The target is a pentapeptide repeat-containing protein from Levilactobacillus: MNQPKLLESTLQPVAFTDIYSTEDHILQLGQLKQEVLEDQQLEHPTFDQCLLEGMTFLNADFHRLEMTDVILKNCTLANCQFEAASLYRVHFVDCKLVGSTLDHSALKDVTFTRCSLALANVNEAKLTQVMFDQSDLTEFNCLASHLSKLVLRQCKLNKADFSETSLKKIDLSTCQFDELRATTFDLVGCTLNETQAAYFASQFLGITVA

The starting design is a 65-residue minibinder: MKKKISYKEFKKEIQKAKQEYIKEINKKILENNGKISDEEIESIRKKVSERLYSVKEKRFGKLSR

Predicted starting complex, target first:
């Protein structure tokens, strides 16, 4: 997994509104801090080699958002629309993406550490070398998606939904859920702990596990 | 045998079911100067959870109990 190629010493303080000053809506080599922004709407906004700290975006509509070599720390991205986004070498650390959507997006080399993605949608998406670490994915939706080398480490997955998404080679054993929705065939080749295996045996076979 | 709803209808119903959640989350965040706790998120999520489950049943069928 490749990490963001970002040198904090090279970054200049910038305001989010500076993105409107370029024809292509691009911020490069910038550090953004502590803004609360509502209802921002941009087509194809681009962040390249940026650090976002304590930023809040409410209801942003960033269709085809592009991020390359970006770190987001302590950001809130609530109810945002990031449809068809492209994220490459991005870290989200202590962020909340509650209710946000990344449908039809491509994520590669992306890490979410101690993040909340409760009720977030990542449907019809392609995730390659993505890690969720110690993150809250309660009622997270990842429907009809393609996963390659996804890592789920110590996550809350209760009521998460992976329907029509293959979980082959995915290890769920360190995660916690009381229920999880998945299509039966798509569990073939995943790794489960004993409690999880009992849950799915009960779901698909109607047996009782004592 | 009941016909399951389309993916387009499913997405529309999910968004409708989430409407009050969206409003309440945004209100809390604005009240707290851009911040919201995990406990606040969980409390608000629980209010909408049963409607979301119902919409998923229309698309993917019931979970076995």
């Amino acid at each position: 997994m490749n990490q963001p190629k970002l040198l904090e010493s090279t970054l200049q303080p910038v305001a989010f509104t500076d993105i409107y000053s370029t024809e292509d809506h691009i911020l490069q080599l910038g550090q953004l801090k502590q803004e609360v922004l509502e209802d921002q709407q941009l087509e194809h906004p681009t962040f390249d080699q940026c650090l976002l700290e304590g930023m809040t975006f409410l209801n942003a509509d960033f269709h085809r958002l592009e991020m390359t070599d970006v770190i987001l720390k302590n950001c809130t991205l609530a109810n945002c629309q990031f449809e068809a986004a492209s994220l490459y070498r991005v870290h989200f650390v202590d962020c909340k993406l509650v209710g946000s959507t990344l449908d039809h997006s491509a994520l590669k080399d992306v890490t979410f550490t101690r993040c909340s993605l409760a009720l977030a949608n990542v449907n019809e998406a392609k995730l390659t070398q993505v890690m969720f670490d110690q993150s809250d994915l309660t009622e997270f939706n990842c429907l009809a998606s393609h996963l390659s080398k996804l890592v789920l480490r110590q996550c809350k997955l209760n009521k998460a939904d992976f329907s029509e998404t293959s979980l082959k080679k995915i290890d769920l054993s360190t995660c916690q859920f009381d229920e999880l929705r998945a299509t039966t065939f798509d569990l073939v080749g995943c790794t489960l702990n004993e409690t999880q295996a009992a849950y799915f045996a009960s779901q698909f076979l109607g047996i009782t596990v004592a | 045998m009941k016909k399951k709803i389309s993916y387009k209808e499913f997405k529309k119903e999910i968004q409708k079911a989430k409407q009050e959640y969206i409003k309440e989350i945004n209100k809390k965040i604005l009240e707290n100067n851009g911040k919201i706790s995990d406990e606040e998120i969980e409390s608000i999520r629980k209010k909408v959870s049963e409607r979301l489950y119902s919409v998923k049943e229309k698309r993917f069928g019931k979970l076995s109990r």

The binder's first helix runs past the target's Leu143, Glu124, Leu119 and Leu58. Its second returns over the target's Val98, Glu139 and Asp161, and its tail reaches the target's Glu179, Arg181 and Gln203. All structures and binding effects here are computed, not measured.

## Design 1: Ile22, Phe60, Leu63

With Ile22 to Asn, Phe60 to Tyr and Leu63 to Asp, predicted binding is weaker than at the start. Asn22 stays against the target's Asn79, but positions 60 and 63, which both lay against the target's Arg181, lose their steady contacts.

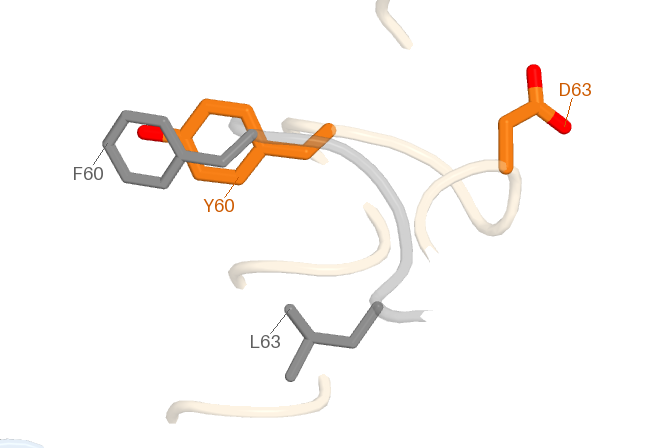
Phe60 to Tyr and Leu63 to Asp, with the old binder overlaid on the new pose: old side chains are gray, new ones orange, and target residues, elsewhere blue, too distant to draw. Only one of the repeated predictions is pictured each time, with dashes for its possible hydrogen bonds; the description keeps to bonds found in a majority of the models.

## Design 2: Asn26, Ser64

Asn26 to Val and Ser64 to Lys are expected to enhance affinity, and both enter the running best. In the first helix, Val26 trades hydrogen bonds to the target's Asn59 and Asn79 for nonpolar contact with its Leu58. Lys64 keeps the tail's backbone hydrogen bond to the target's Gln203. Either substitution could be responsible.

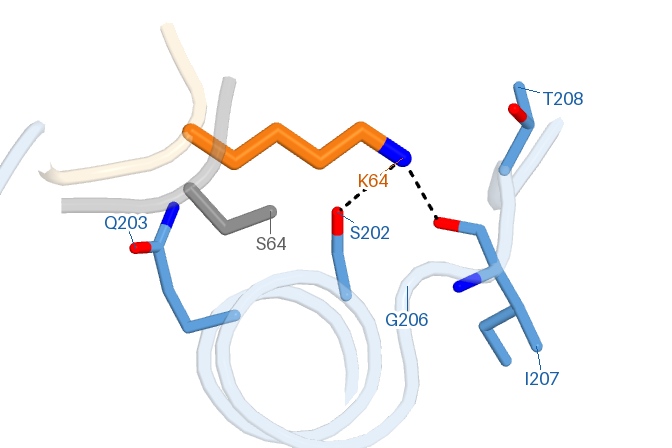
Ser64 to Lys, beside the target's Gln203 and Ile207.

## Design 3: Arg45, Arg65

After Arg45 to Leu and Arg65 to Glu, the design is predicted to bind worse than the running best. Leu45 still rests on the target's Leu119, but salt bridges to its Glu139 and Glu179 vanish and the binder shifts. These acidic partners probably favor positive side chains.

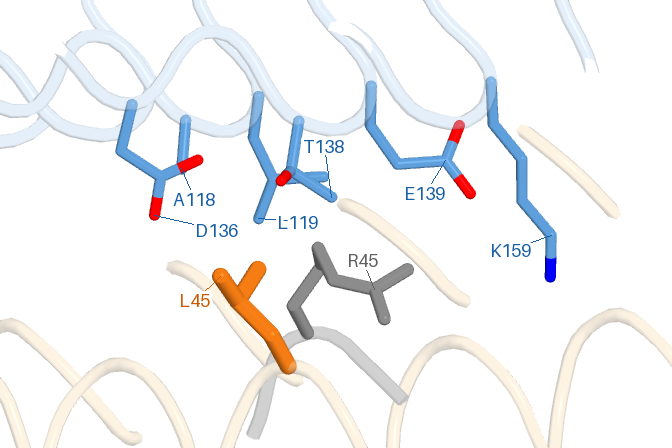
Arg45 to Leu, near the target's Leu119, Thr138 and Glu139.

## Design 4: Phe60, Lys64, Arg65

Phe60 to Arg, Lys64 to His and Arg65 to Lys are predicted to destabilize the complex greatly. None holds a steady contact, and the ring that covered the target's Leu143 is gone. The binder's Tyr7 and Phe10 lose contacts too, suggesting this whole end loosens.

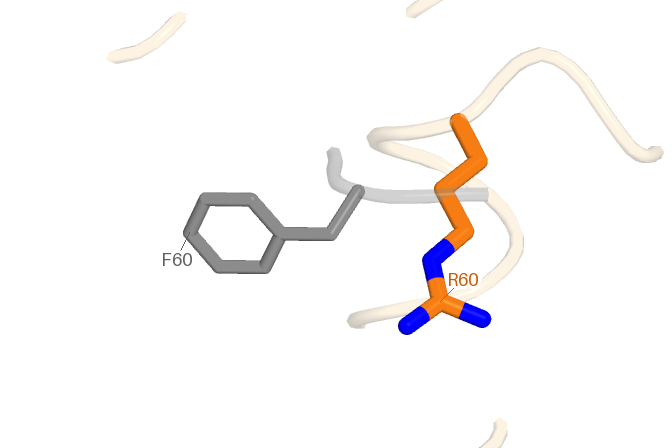
Phe60 to Arg, with the old binder overlaid on the new pose and no target residue in range.

## Design 5: Ile41

Ile41 to Met makes the design far less likely to bind, by the model. This second-helix isoleucine sits against the target's Lys96 and Val98; with methionine, the binder cannot be placed reliably. A compact, branched side chain may fit better than a long, flexible one.

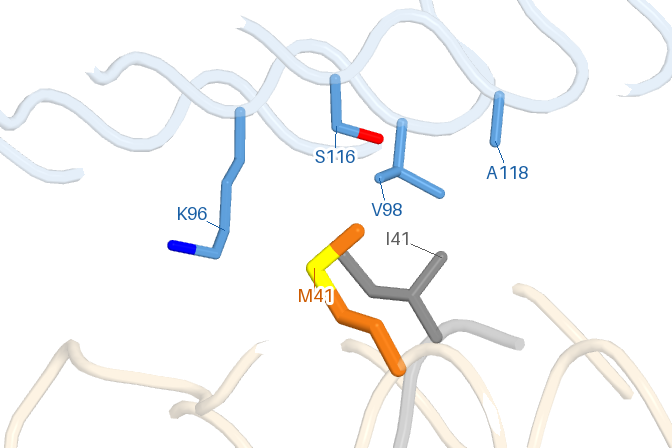
Ile41 to Met, by the target's Lys96 and Val98.

## Design 6: Tyr7, Ile29

Tyr7 to His and Ile29 to Ser leave predicted binding much weaker. At opposite ends of the first helix, Tyr7 hydrogen-bonds to the target's Glu124 and Ile29 leans on its Leu58. The smaller replacements may fall short, though the binder's position is too uncertain to tell.

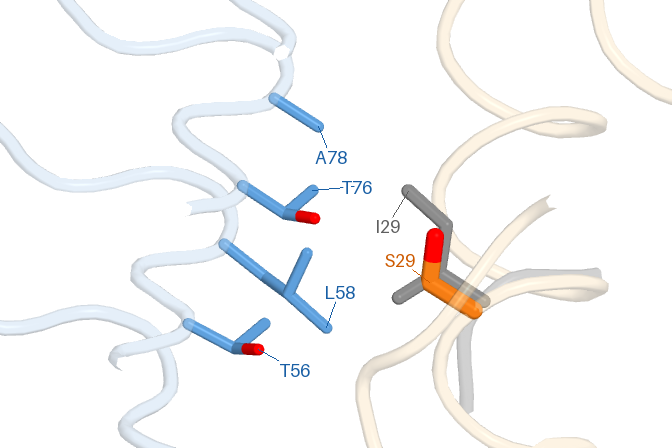
Ile29 to Ser, near the target's Thr56 and Leu58.

## Design 7: Ile25, Glu57

Ile25 to Val and Glu57 to Pro are expected to reduce affinity sharply. Both original residues only graze the target, yet the binder moves and its Tyr7 and Phe10 lose contacts. Proline may disrupt the second helix, but its effect is not isolated.

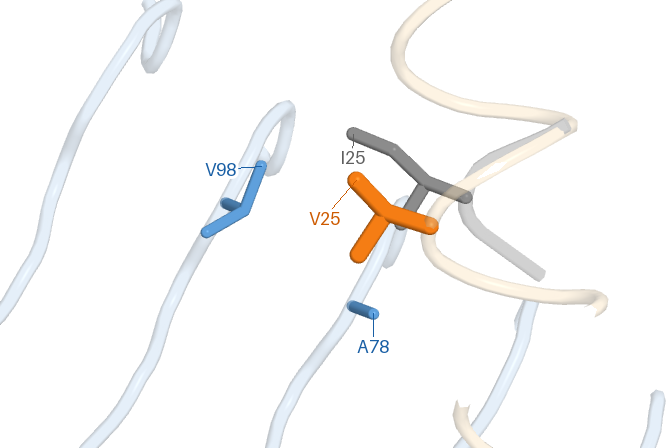
Ile25 to Val, by the target's Ala78 and Val98.

## Design 8: Lys11

With Lys11 to Met, the design is predicted to bind far worse. A first-helix salt bridge to the target's Glu124 disappears, and methionine merely brushes its Asp103 and Asn123. This acidic patch appears to need a positive partner.

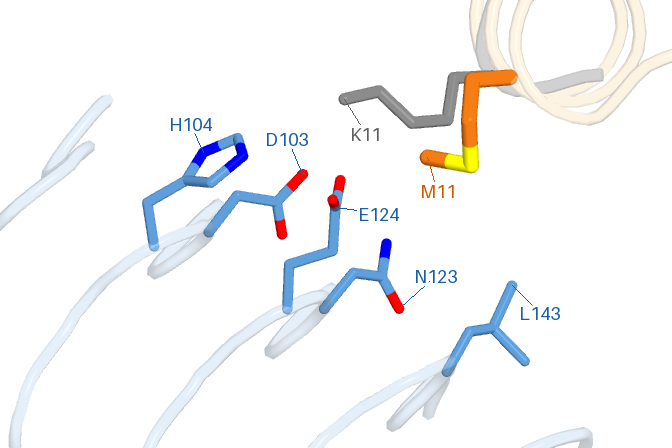
Lys11 to Met, near the target's Asp103, Asn123 and Glu124.

## Design 9: Tyr21

Tyr21 to Phe is predicted to stabilize the complex and joins the running best. Either ring rests on the target's Leu119 from the first helix, so shedding the hydroxyl plausibly suits this nonpolar spot. A close approach of like charges, the binder's Arg45 and the target's Lys159, also disappears.

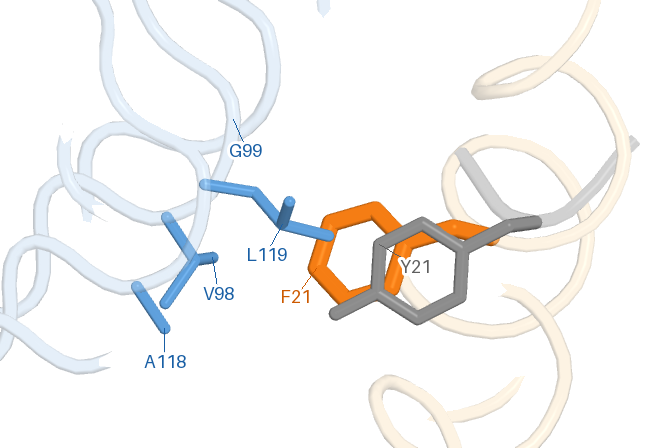
Tyr21 to Phe, beside the target's Val98 and Leu119.

## Design 10: Tyr7, Phe60

Combining Tyr7 to Lys with Phe60 to Tyr makes predicted binding far weaker. Position 7 lets go of the target's Glu124, and position 60 of its Leu143, Ser163 and Glu164. Despite its complementary charge, lysine finds no steady partner.

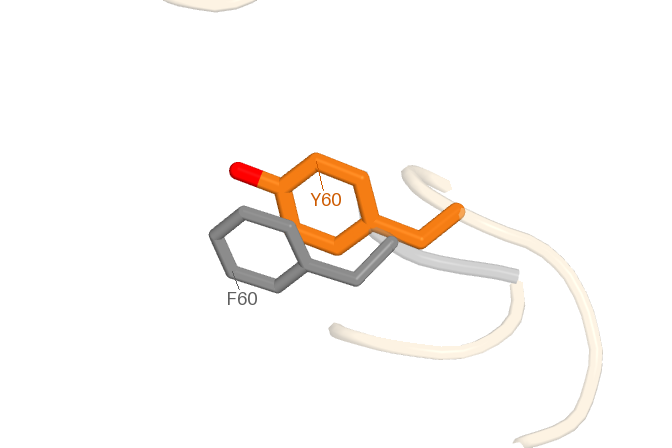
Phe60 to Tyr, with the old binder overlaid on the new pose and no target residue near enough to draw.

## Design 11: Leu63

Leu63 to Val is expected to reduce affinity greatly. Leucine nestles against the target's Glu179, Arg181 and Gln203, while valine makes no lasting contact. One carbon shorter, it probably lacks the reach to anchor the tail.

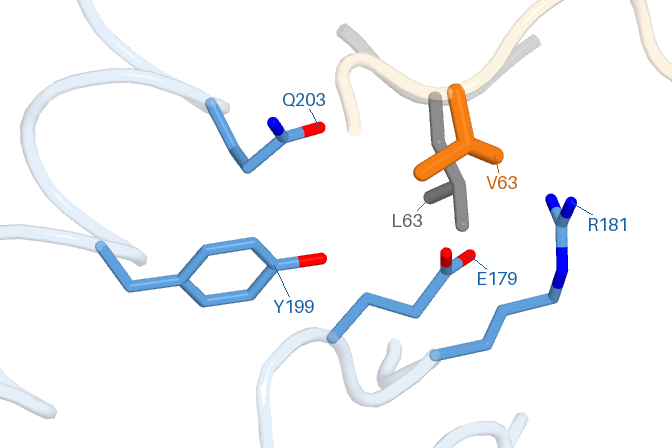
Leu63 to Val, with the target's Glu179, Arg181 and Gln203.

## Design 12: Ile22, Lys56, Phe60

With Ile22 to Asn, Lys56 to Arg and Phe60 to Tyr, predicted binding is stronger, and all three enter the running best. Asn22 hydrogen-bonds to the target's Asn79 and Gly99 backbone. Arg56 keeps the salt bridge to the target's Asp161 and adds one to its Glu139. Tyr60 leaves the target's Leu143 but hydrogen-bonds to its Glu164.

No substitution earns the credit alone. Asn22 and Tyr60 both appear in the unfavorable Design 1, so their value may depend on their neighbors.

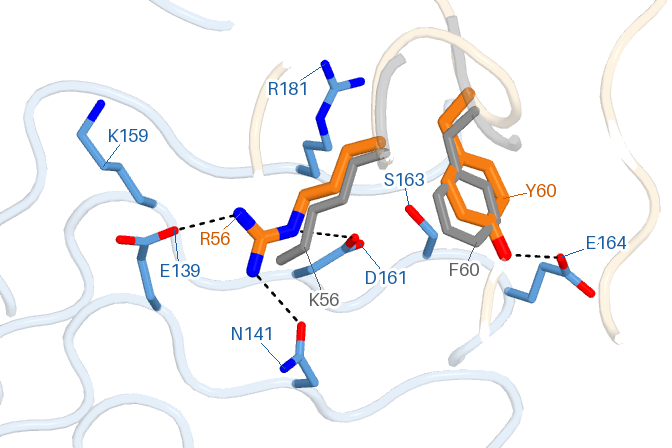
Lys56 to Arg and Phe60 to Tyr, with the target's Glu139, Asp161 and Glu164.

## Design 13: Leu63

Leu63 to Val, now on the updated running best, is again predicted to bind far worse. Valine only skims the surface leucine occupied, and the binder's Tyr60 loses its hydrogen bond to the target's Glu164. Reach still seems to matter.

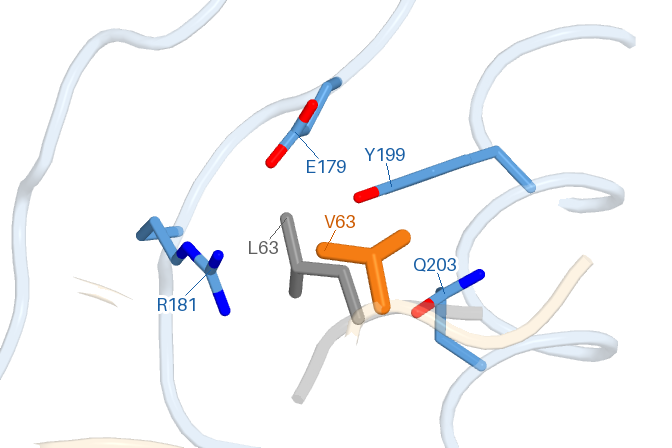
Leu63 to Val, near the target's Glu179, Arg181, Tyr199 and Gln203.

## Design 14: Lys11, Ile14, Tyr53

Lys11 to Arg, Ile14 to Phe and Tyr53 to Asp leave predicted binding about the same, and are not kept. Arg11 preserves salt bridges to the target's Asp103 and Glu124, and Phe14 settles against its Asn141. Asp53 pairs with the target's Lys159 but approaches its Glu139 and Glu179, so gains and repulsion may cancel.

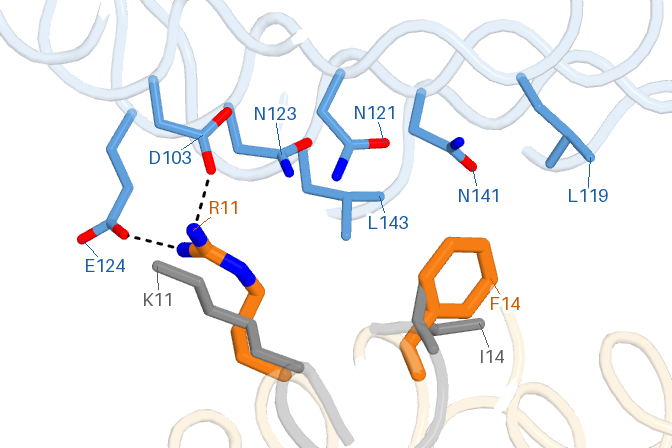
Lys11 to Arg and Ile14 to Phe, with the target's Asp103, Glu124 and Asn141.

## Design 15: Ile41, Glu57, Leu63

Ile41 to Glu, Glu57 to Asp and Leu63 to Tyr make the design much less likely to bind, by the model. New salt bridges form to the target's Lys96 and Arg181, and Tyr63 hydrogen-bonds to its Ala182 backbone, so the contacts explain little. Placing Glu41 near the target's Asp136 and nonpolar Val98 may be costly.

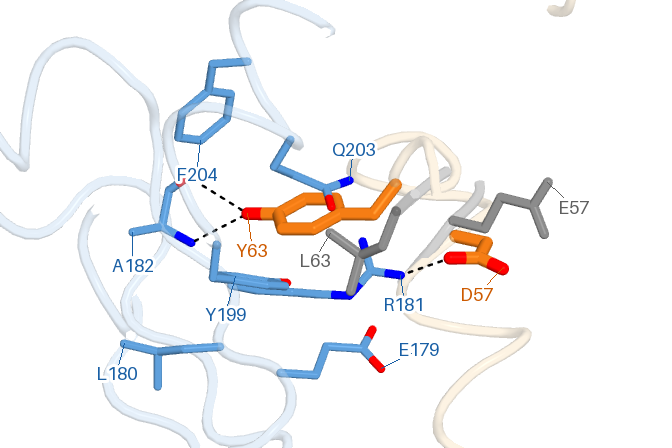
Leu63 to Tyr and Glu57 to Asp, near the target's Arg181, Ala182 and Gln203.

## What the target wants

The overall best is Design 12, predicted to bind far better than the start, with a confidently modelled interface. It carries Phe21, Asn22, Val26, Arg56, Tyr60 and Lys64: MKKKISYKEFKKEIQKAKQEFNKEIVKKILENNGKISDEEIESIRKKVSERLYSVREKRYGKLKR

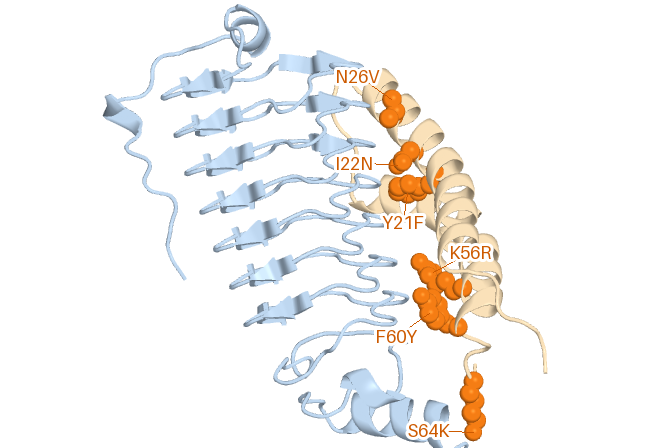
The final complex, with the target pale blue, the binder pale orange and side chains changed from the start as orange spheres.

The predictions favor nonpolar binder residues over the target's Leu58, Val98 and Leu119: Phe21, Val26, Ile29 and Ile41. They favor positive charges at binder positions 11, 45, 56 and 65, facing the target's acidic residues, and leucine at 63 to hold the tail. The binder's Tyr7, Asn22 and Tyr60 combine packing with hydrogen bonds, though none is tested alone.

The clearest things to avoid, by the model, are methionine at binder position 11 or 41 and valine at 63. Combined substitutions also caution against proline in the second helix, and against trading snug nonpolar side chains for extra polar contacts.